Scientist: What is the target?

Colleague: A DUF3958 family protein from Enterococcus, or possibly one domain of it. The site is mostly helical, with hydrophobic patches bordered by charged side chains.

Scientist: The target sequence is: MSNENKTINQWDELSLEERKIENAMDEATEMKRKIARIEDEYEELFAHTTHLAERLDKFSKNESDRYLFEDIQWQIRQKQKDVFHYLEDEKDTLQKELKELEDRDNEIFYEKKKMLVEEEYDGN

The starting binder, an 87-residue minibinder with two helices, is: MAKEEIKKIIKAIMEAFDDFLDRMHEAFKELLDVLRKGKKKKGDEEEVEKKKDGLKKAEKDFEDLIDKLMDAAKKLAKEEEKEEKKK

Co-folded model of the target and the binder:
């Protein structure tokens, strides 16, 4: 097998993997953006629901009503913590995935660079 | 007047909840699609199912919370109606 054929096949394989990595990075970046939108929607929804509970509490006429709205407001905060925990975990997972893709993309860049230097010495 | 304001609050809660559910469902479908394209291991399938279950639980927990807030609002509306009739 000639050195030139082996190098061309390796270059083509690396180029194919590089294109797949770039597509996966685009998809992961888009998903992070979608999760950020969901996070903003949850934050707005919980803030709005809290505000509505506060407005309803103004119509409370006894201590029993007041305890009810205090309990509702507390539960809103706990559910918000639970939801944001799930969303933060997913954002962290995607960020780790992006870092791994970036590292592999950099490895391919340097592998291609080494192949060019080796071909210059051999083929010259 | 208090009753009418409480009704406005009930409507606002229902609208926020419906819109939120729709957006969560769409985002979840897109997340599942991305995860399935990139992962083919058995552990990846379990991870996707775990995230699906977590989102379902978040939706149910929020439904329960909205129901509690709606019940509280209805209670206040009935109390206002009783006071108006006593006058």
């Amino acid at each position: 097998m000639s050195n030139e054929n082996k190098t061309i096949n390796q270059w083509d394989e690396l180029s194919l993997e590089e294109r797949k990595i770039e597509n996966a990075m685009d998809e992961a970046t888009e998903m992070k953006r979608k999760i950020a939108r969901i996070e903003d929607e949850y934050e707005e929804l919980f803030a709005h629901t809290t505000h509505l509970a506060e407005r309803l509490d103004k119509f409370s006429k006894n201590e029993s009503d007041r305890y009810l709205f205090e309990d509702i407001q507390w539960q809103i905060r706990q559910k918000q913590k639970d939801v944001f925990h799930y969303l933060e975990d997913e954002k962290d997972t995607l960020q780790k995935e992006l870092k791994e893709l970036e590292d592999r993309d950099n490895e391919i860049f340097y592998e291609k660079k080494k192949m060019l230097v080796e071909e210059e010495y051999d083929g010259n | 007047m208090a009753k009418e304001e409480i009704k406005k609050i009930i409507k606002a809660i229902m609208e926020a909840f419906d819109d939120f559910l729709d957006r969560m469902h769409e985002a979840f479908k897109e997340l599942l699609d991305v995860l399935r394209k990139g992962k083919k291991k058995k552990g990846d399938e379990e991870e996707v199912e775990k995230k699906k279950d977590g989102l379902k639980k978040a939706e149910k927990d929020f439904e329960d919370l909205i129901d509690k807030l709606m019940d509280a609002a209805k209670k206040l509306a009935k109390e206002e109606e009783k006071e108006e009739k006593k006058k």

How are edits judged?

Colleague: Structures and outcomes alike are computed, with a model's score for the predicted interface, rather than any experiment, deciding each verdict. Each candidate is compared with the parent sequence, the best design so far.

Scientist: Take binder edits A58→Y and A73→D. A58 grazes target Y42 and V83, and A73 rests on target L56.

Colleague: That candidate is inferior by the score, with no reliable placement. Tyrosine may crowd its spot, or aspartate may put charge against a leucine.

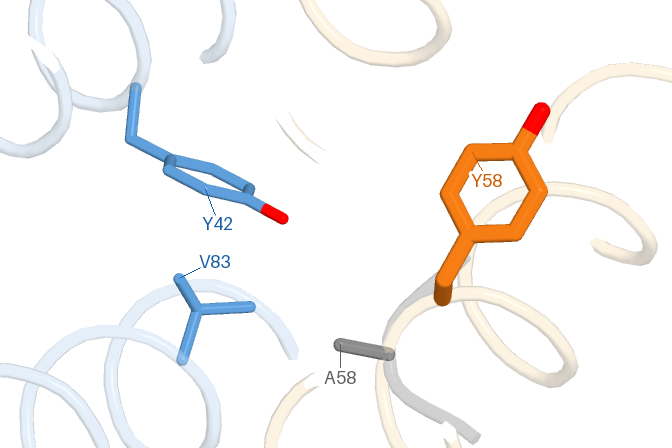
A58→Y near target Y42 and V83, with the old side chain gray, the new one orange and target residues blue. Each close-up shows one of several predicted models, with close polar atoms joined by dashes; a bond that most other predictions lack is treated as absent in the text.

Scientist: What about I9→E, K39→V and K68→L? I9 lies against target L52, R55 and L56, K39 has no steady partner, and K68 hydrogen-bonds to target Q75.

Colleague: By the score it is inferior, and its pose is uncertain. Glutamate probably suits the target's leucines poorly, and L68 on the binder cannot make lysine's side-chain hydrogen bond.

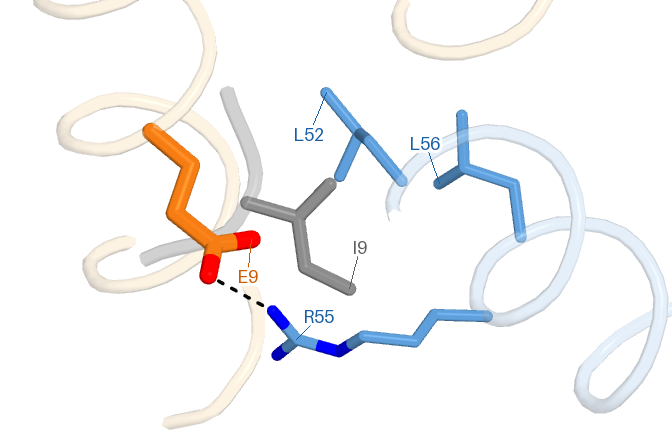
I9→E beside target L52, R55 and L56.

Scientist: And A2→L, I9→L and F20→R? A2 touches target F59, I9 that same leucine patch, and F20 target Y42 and L45.

Colleague: This one is inferior and cannot be placed with confidence. Trading an aromatic ring for a charge on a hydrophobic surface is the likeliest cause.

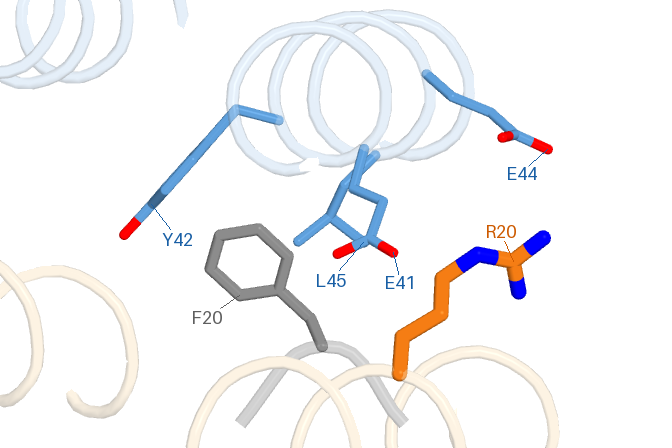
F20→R beside target E41, Y42, E44 and L45.

Scientist: Consider F17→V, R23→F and L76→Y. F17 has no regular contact, R23 forms a salt bridge with target E41, and L76 nestles among target L56, F59 and F69.

Colleague: The score rates it far inferior, with no dependable pose. Phenylalanine cannot keep the salt bridge, and tyrosine may be too large for the leucine's niche.

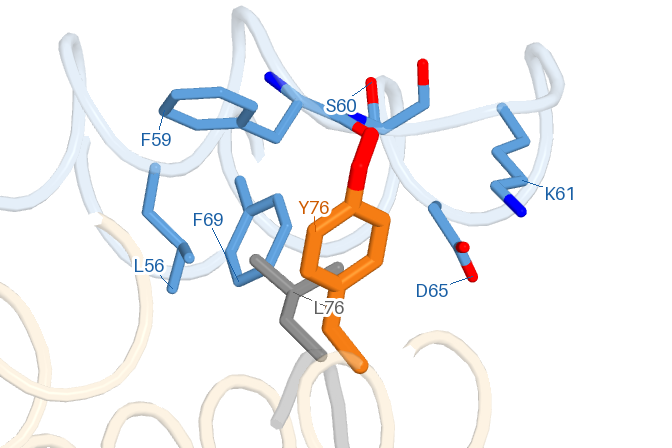
L76→Y among target L56, F59 and F69.

Scientist: How about E5→D, L55→F and I66→E? E5 pairs with target R55 and touches F59, L55 lacks a steady partner, and I66 brushes target T49.

Colleague: It is inferior, without a trustworthy pose. Aspartate may fall short of the arginine, or the other edits may disturb packing between the binder's helices.

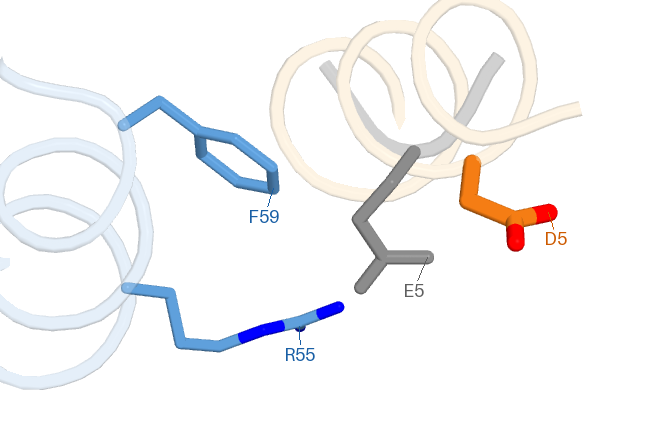
E5→D near target R55 and F59.

Scientist: Then L65→I and K87→Q? L65 leans on target Q75 and I76, while K87 is a free tail residue.

Colleague: This candidate is superior by the score and becomes the parent sequence. Binder I65 meets target I76 and K79, and binder K68 gains target I72. Q87 remains free, so isoleucine's different branching plausibly helps, though it is not tested alone.

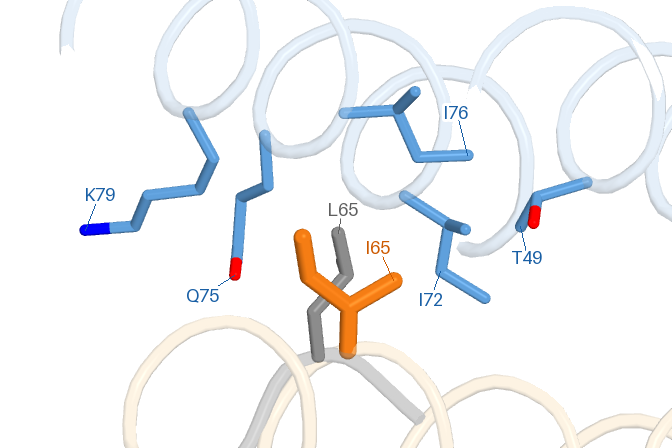
L65→I near target Q75, I76 and K79.

Scientist: What of I6→Y, K68→F and E80→Y? I6 touches target F59, K68 lies along target I72 and Q75, and E80 pairs with target K61.

Colleague: The result is inferior. The pose shifts, binder Y6 moves to target L56, F68 keeps the lysine's neighbors, and Y80 has no steady partner. The lost salt bridge and added bulk may both matter.

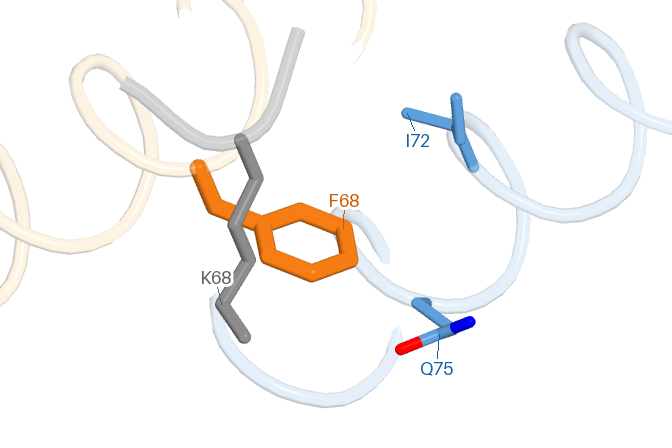
K68→F beside target I72 and Q75.

Scientist: Take A2→T, E45→K and L55→V. A2 contacts target F59, E45 has no partner, and L55 now rests on target Y86.

Colleague: It scores as inferior. Binder V55 keeps target Y86 and K45 stays free, but T2 leaves target F59, and binder E5 loses target R55 and F59. The start of the first helix seems to loosen its hold.

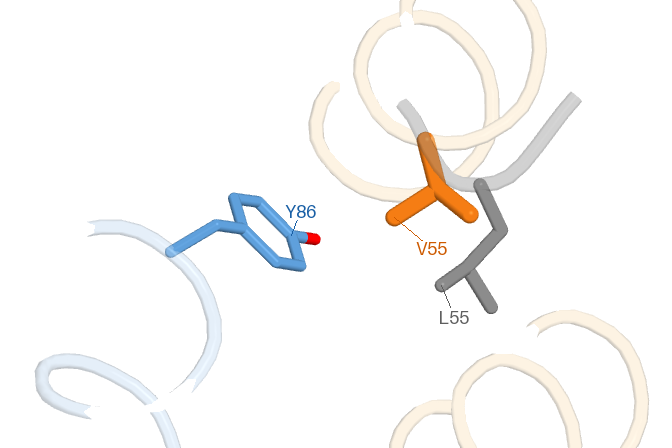
L55→V beside target Y86.

Scientist: And F20→E, F62→I and E79→Y? F20 covers target Y42 and L45, F62 covers target L45 and F46, and E79 sits near the like-charged target D65.

Colleague: The score marks it inferior. Binder E20 approaches target E44, another acid, while I62 moves to target Y42 and Y79 touches target K61. Losing two rings around target L45 probably outweighs any relief near D65.

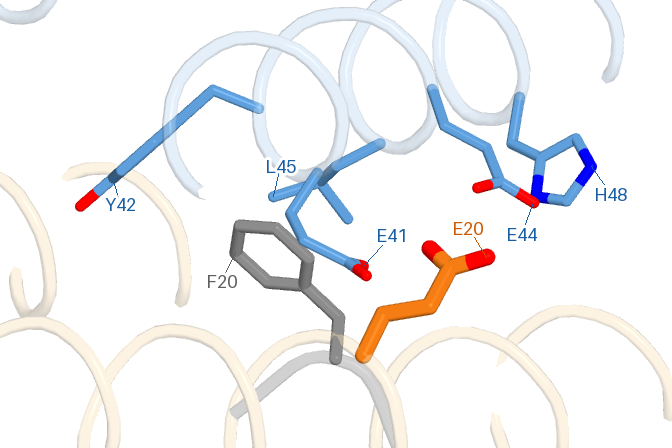
F20→E near target Y42, E44 and L45.

Scientist: How do I10→L, E30→D and L35→A fare? I10 has no steady contact, E30 touches target K34, and L35 touches target M31.

Colleague: They are superior by the score, and all three enter the parent sequence. Their own partners are unchanged, but binder M24 gains target E41, V34 gains target E30, and K51 shifts its packing from target E90 to M31. Shorter side chains may let the helices settle differently, but the contacts give no clear explanation.

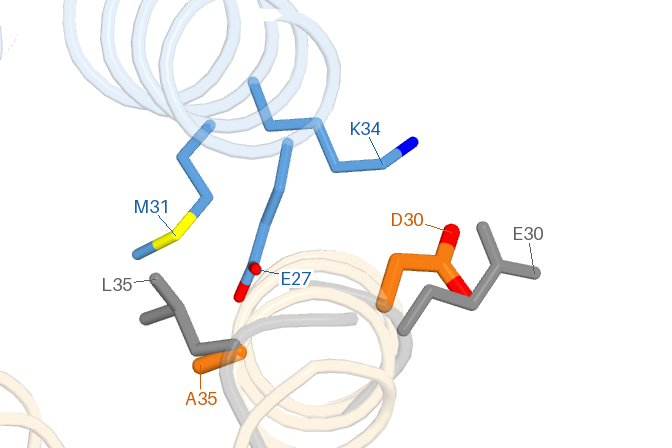
E30→D and L35→A near target E27, M31 and K34.

Scientist: What about K37→E and K41→R, near the binder's loop? Neither lysine holds the target steadily.

Colleague: The candidate is about level by the score, so the parent sequence stays. Binder R41 pairs with target E27, which E37 just brushes, and binder K42 pairs with target E97. Such salt bridges may add little if exposed to water.

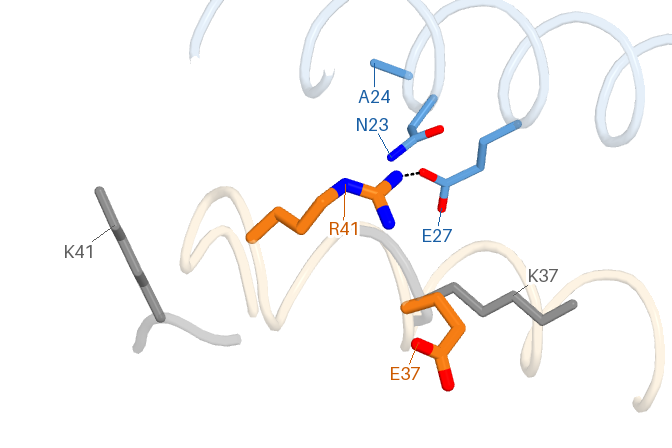
K41→R and K37→E near target N23, A24 and E27.

Scientist: Consider A27→T, G38→L and L76→W. A27 rests on target I38, G38 skims target E27, and L76 sits among target L56, F59 and F69.

Colleague: This is far inferior, with no credible placement. Tryptophan, like tyrosine, may overfill that niche, although the edits cannot be separated here.

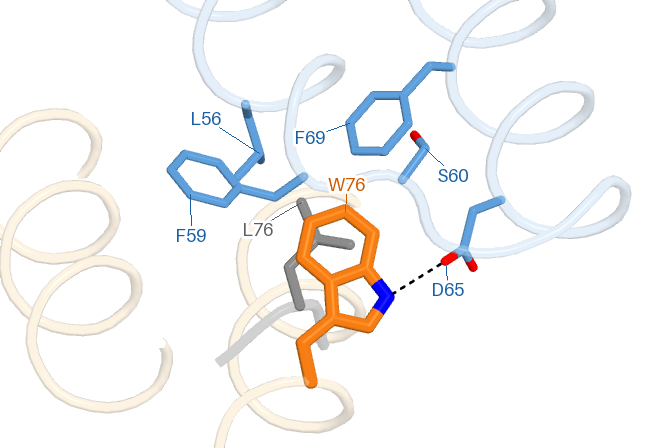
L76→W among target L56, F59 and F69.

Scientist: And K39→R, I65→Q and A72→H? K39 is free, I65 contacts target F46, I76 and K79, and A72 lies against target L68 and F69.

Colleague: By the score, it is far inferior. The pose moves, and binder Q65 meets target Q75 and I76, giving up F46 and K79. Binder H72 keeps its neighbors, and R39 grazes target A24 and E27. Two polar side chains on hydrophobic patches probably fit badly.

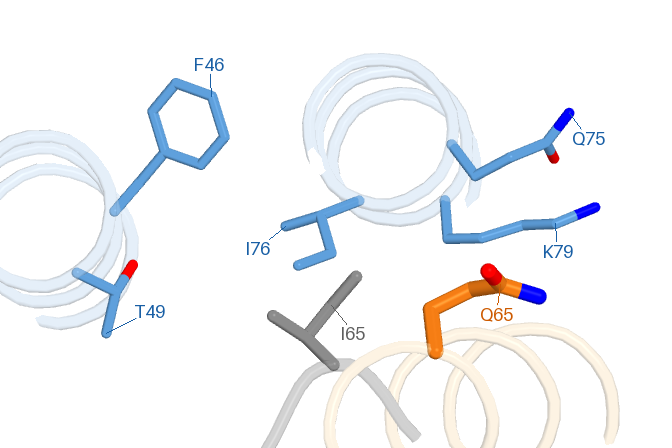
I65→Q near target F46, Q75, I76 and K79.

Scientist: Take A2→S, I9→E and F28→L. A2 touches target F59, I9 target R55 and L56, and F28 target I38.

Colleague: It comes out far inferior, and the pose is unresolved. Even with an arginine nearby, glutamate at 9 may not replace the hydrophobic contact, and leucine at 28 offers less surface.

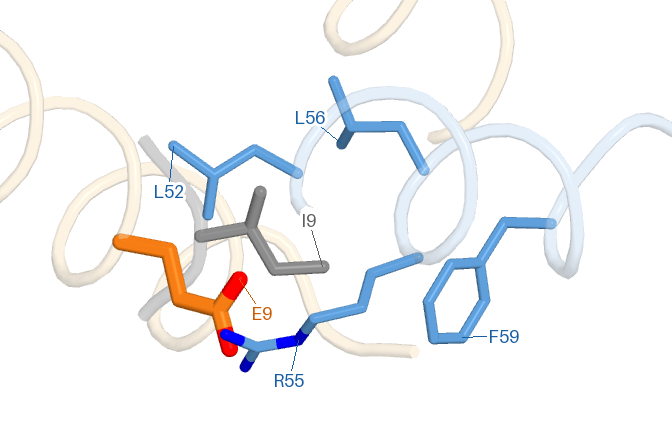
I9→E near target L52, R55, L56 and F59.

Scientist: What of V34→A, G38→L and L55→V? V34 contacts target E30, M31 and K34, G38 skims target E27, and L55 only brushes target Y86.

Colleague: The score finds it superior, making it the parent sequence. Binder L38 reaches target A24, A28 and M31, A34 keeps target M31 and K34, and V55 still brushes target Y86. Binder K39 also pairs with target E97. Leucine plausibly extends the hydrophobic interface, perhaps with room made by alanine. Two of these edits appear in earlier inferior candidates, so their company evidently matters.

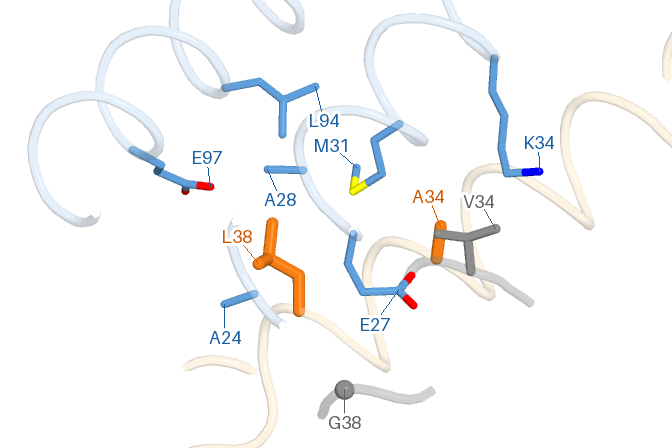
V34→A and G38→L near target A24, A28, M31 and K34.

Scientist: How about M24→A, F28→L and L76→W? M24 spans target I38, E41, Y42 and L45, F28 meets target I38 and Y42, and L76 occupies its usual niche.

Colleague: That is far inferior, with no reliable pose. It probably hollows out the middle of the interface while crowding one end.

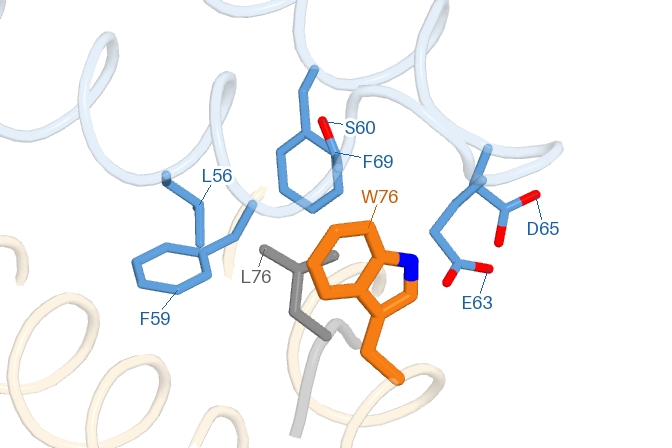
L76→W near target L56, F59, D65 and F69.

Scientist: And I9→E, E59→G and L76→W? I9 lies on target R55 and L56, E59 grazes target Y42, and L76 contacts target L56, F59 and F69.

Colleague: The score puts it far inferior, and placement is uncertain. Two edits alter the packing around target L56, and glycine may weaken the binder's second helix.

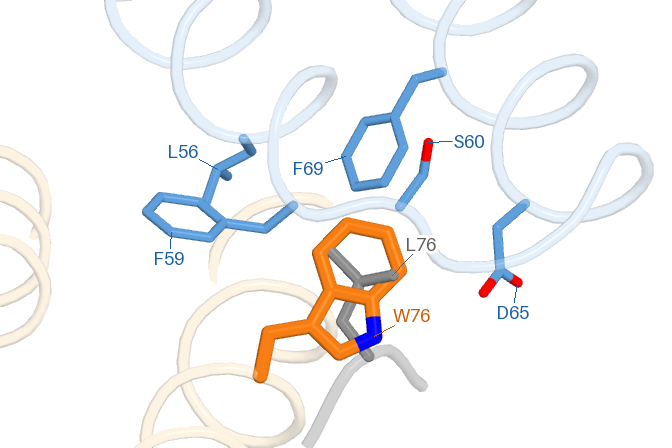
L76→W beside target L56, F59, S60 and F69.

Scientist: Consider A27→T, K37→E and L76→W. A27 touches target I38, K37 now touches target E27, and L76 has the same three partners.

Colleague: It is far inferior and lacks a convincing pose. K37→E was tolerated in an earlier setting, so suspicion falls more on tryptophan's bulk or on threonine crowding target I38.

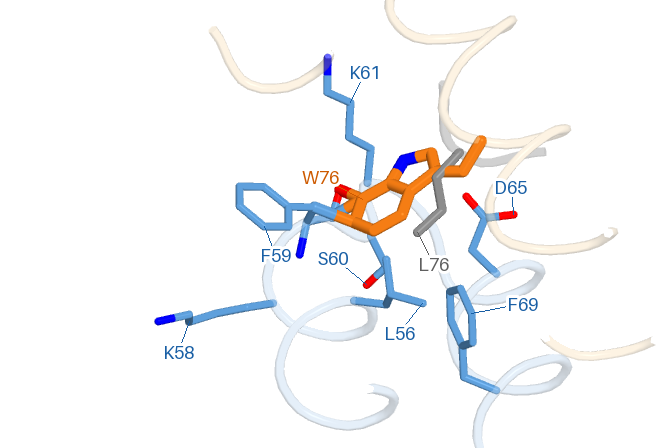
L76→W near target L56, F59, K61 and F69.

Scientist: Which design is best overall?

Colleague: The one carrying I10→L, E30→D, V34→A, L35→A, G38→L, L55→V, L65→I and K87→Q. It is far superior to the start by the score, with a confidently predicted interface.

Its sequence is: MAKEEIKKILKAIMEAFDDFLDRMHEAFKDLLDAARKLKKKKGDEEEVEKKKDGVKKAEKDFEDIIDKLMDAAKKLAKEEEKEEKKQ

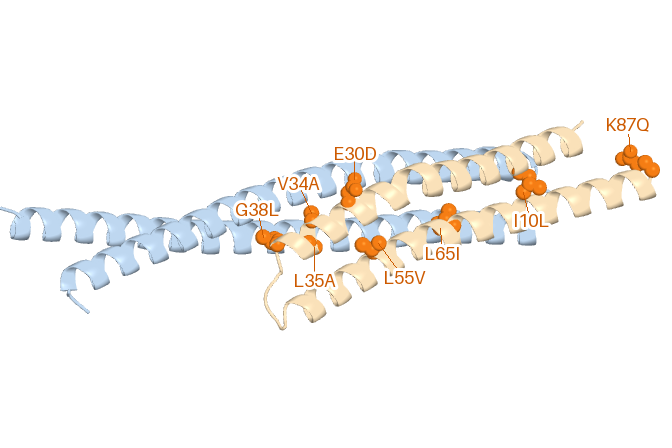
The whole final complex, with the target pale blue, the binder pale orange and side chains that differ from the start as orange spheres.

Scientist: So what does this target want from a binder?

Colleague: The predictions favor a long hydrophobic stripe. Binder I9 and L76 cover target L56, while F20, M24, F28 and F62 cover target I38, Y42, L45 and F46. Binder I65 meets target I76, and L38 extends the stripe past target M31. Alanines at binder positions 2, 27, 58, 72 and 73 seem to suit close approaches. Along the edges, binder E5, R23 and E80 complement target R55, E41 and K61.

They disfavor charged or polar side chains at binder positions 9, 20, 65, 72 and 73, and large aromatics at 76. Since the edits always come in groups, each of these preferences remains an inference.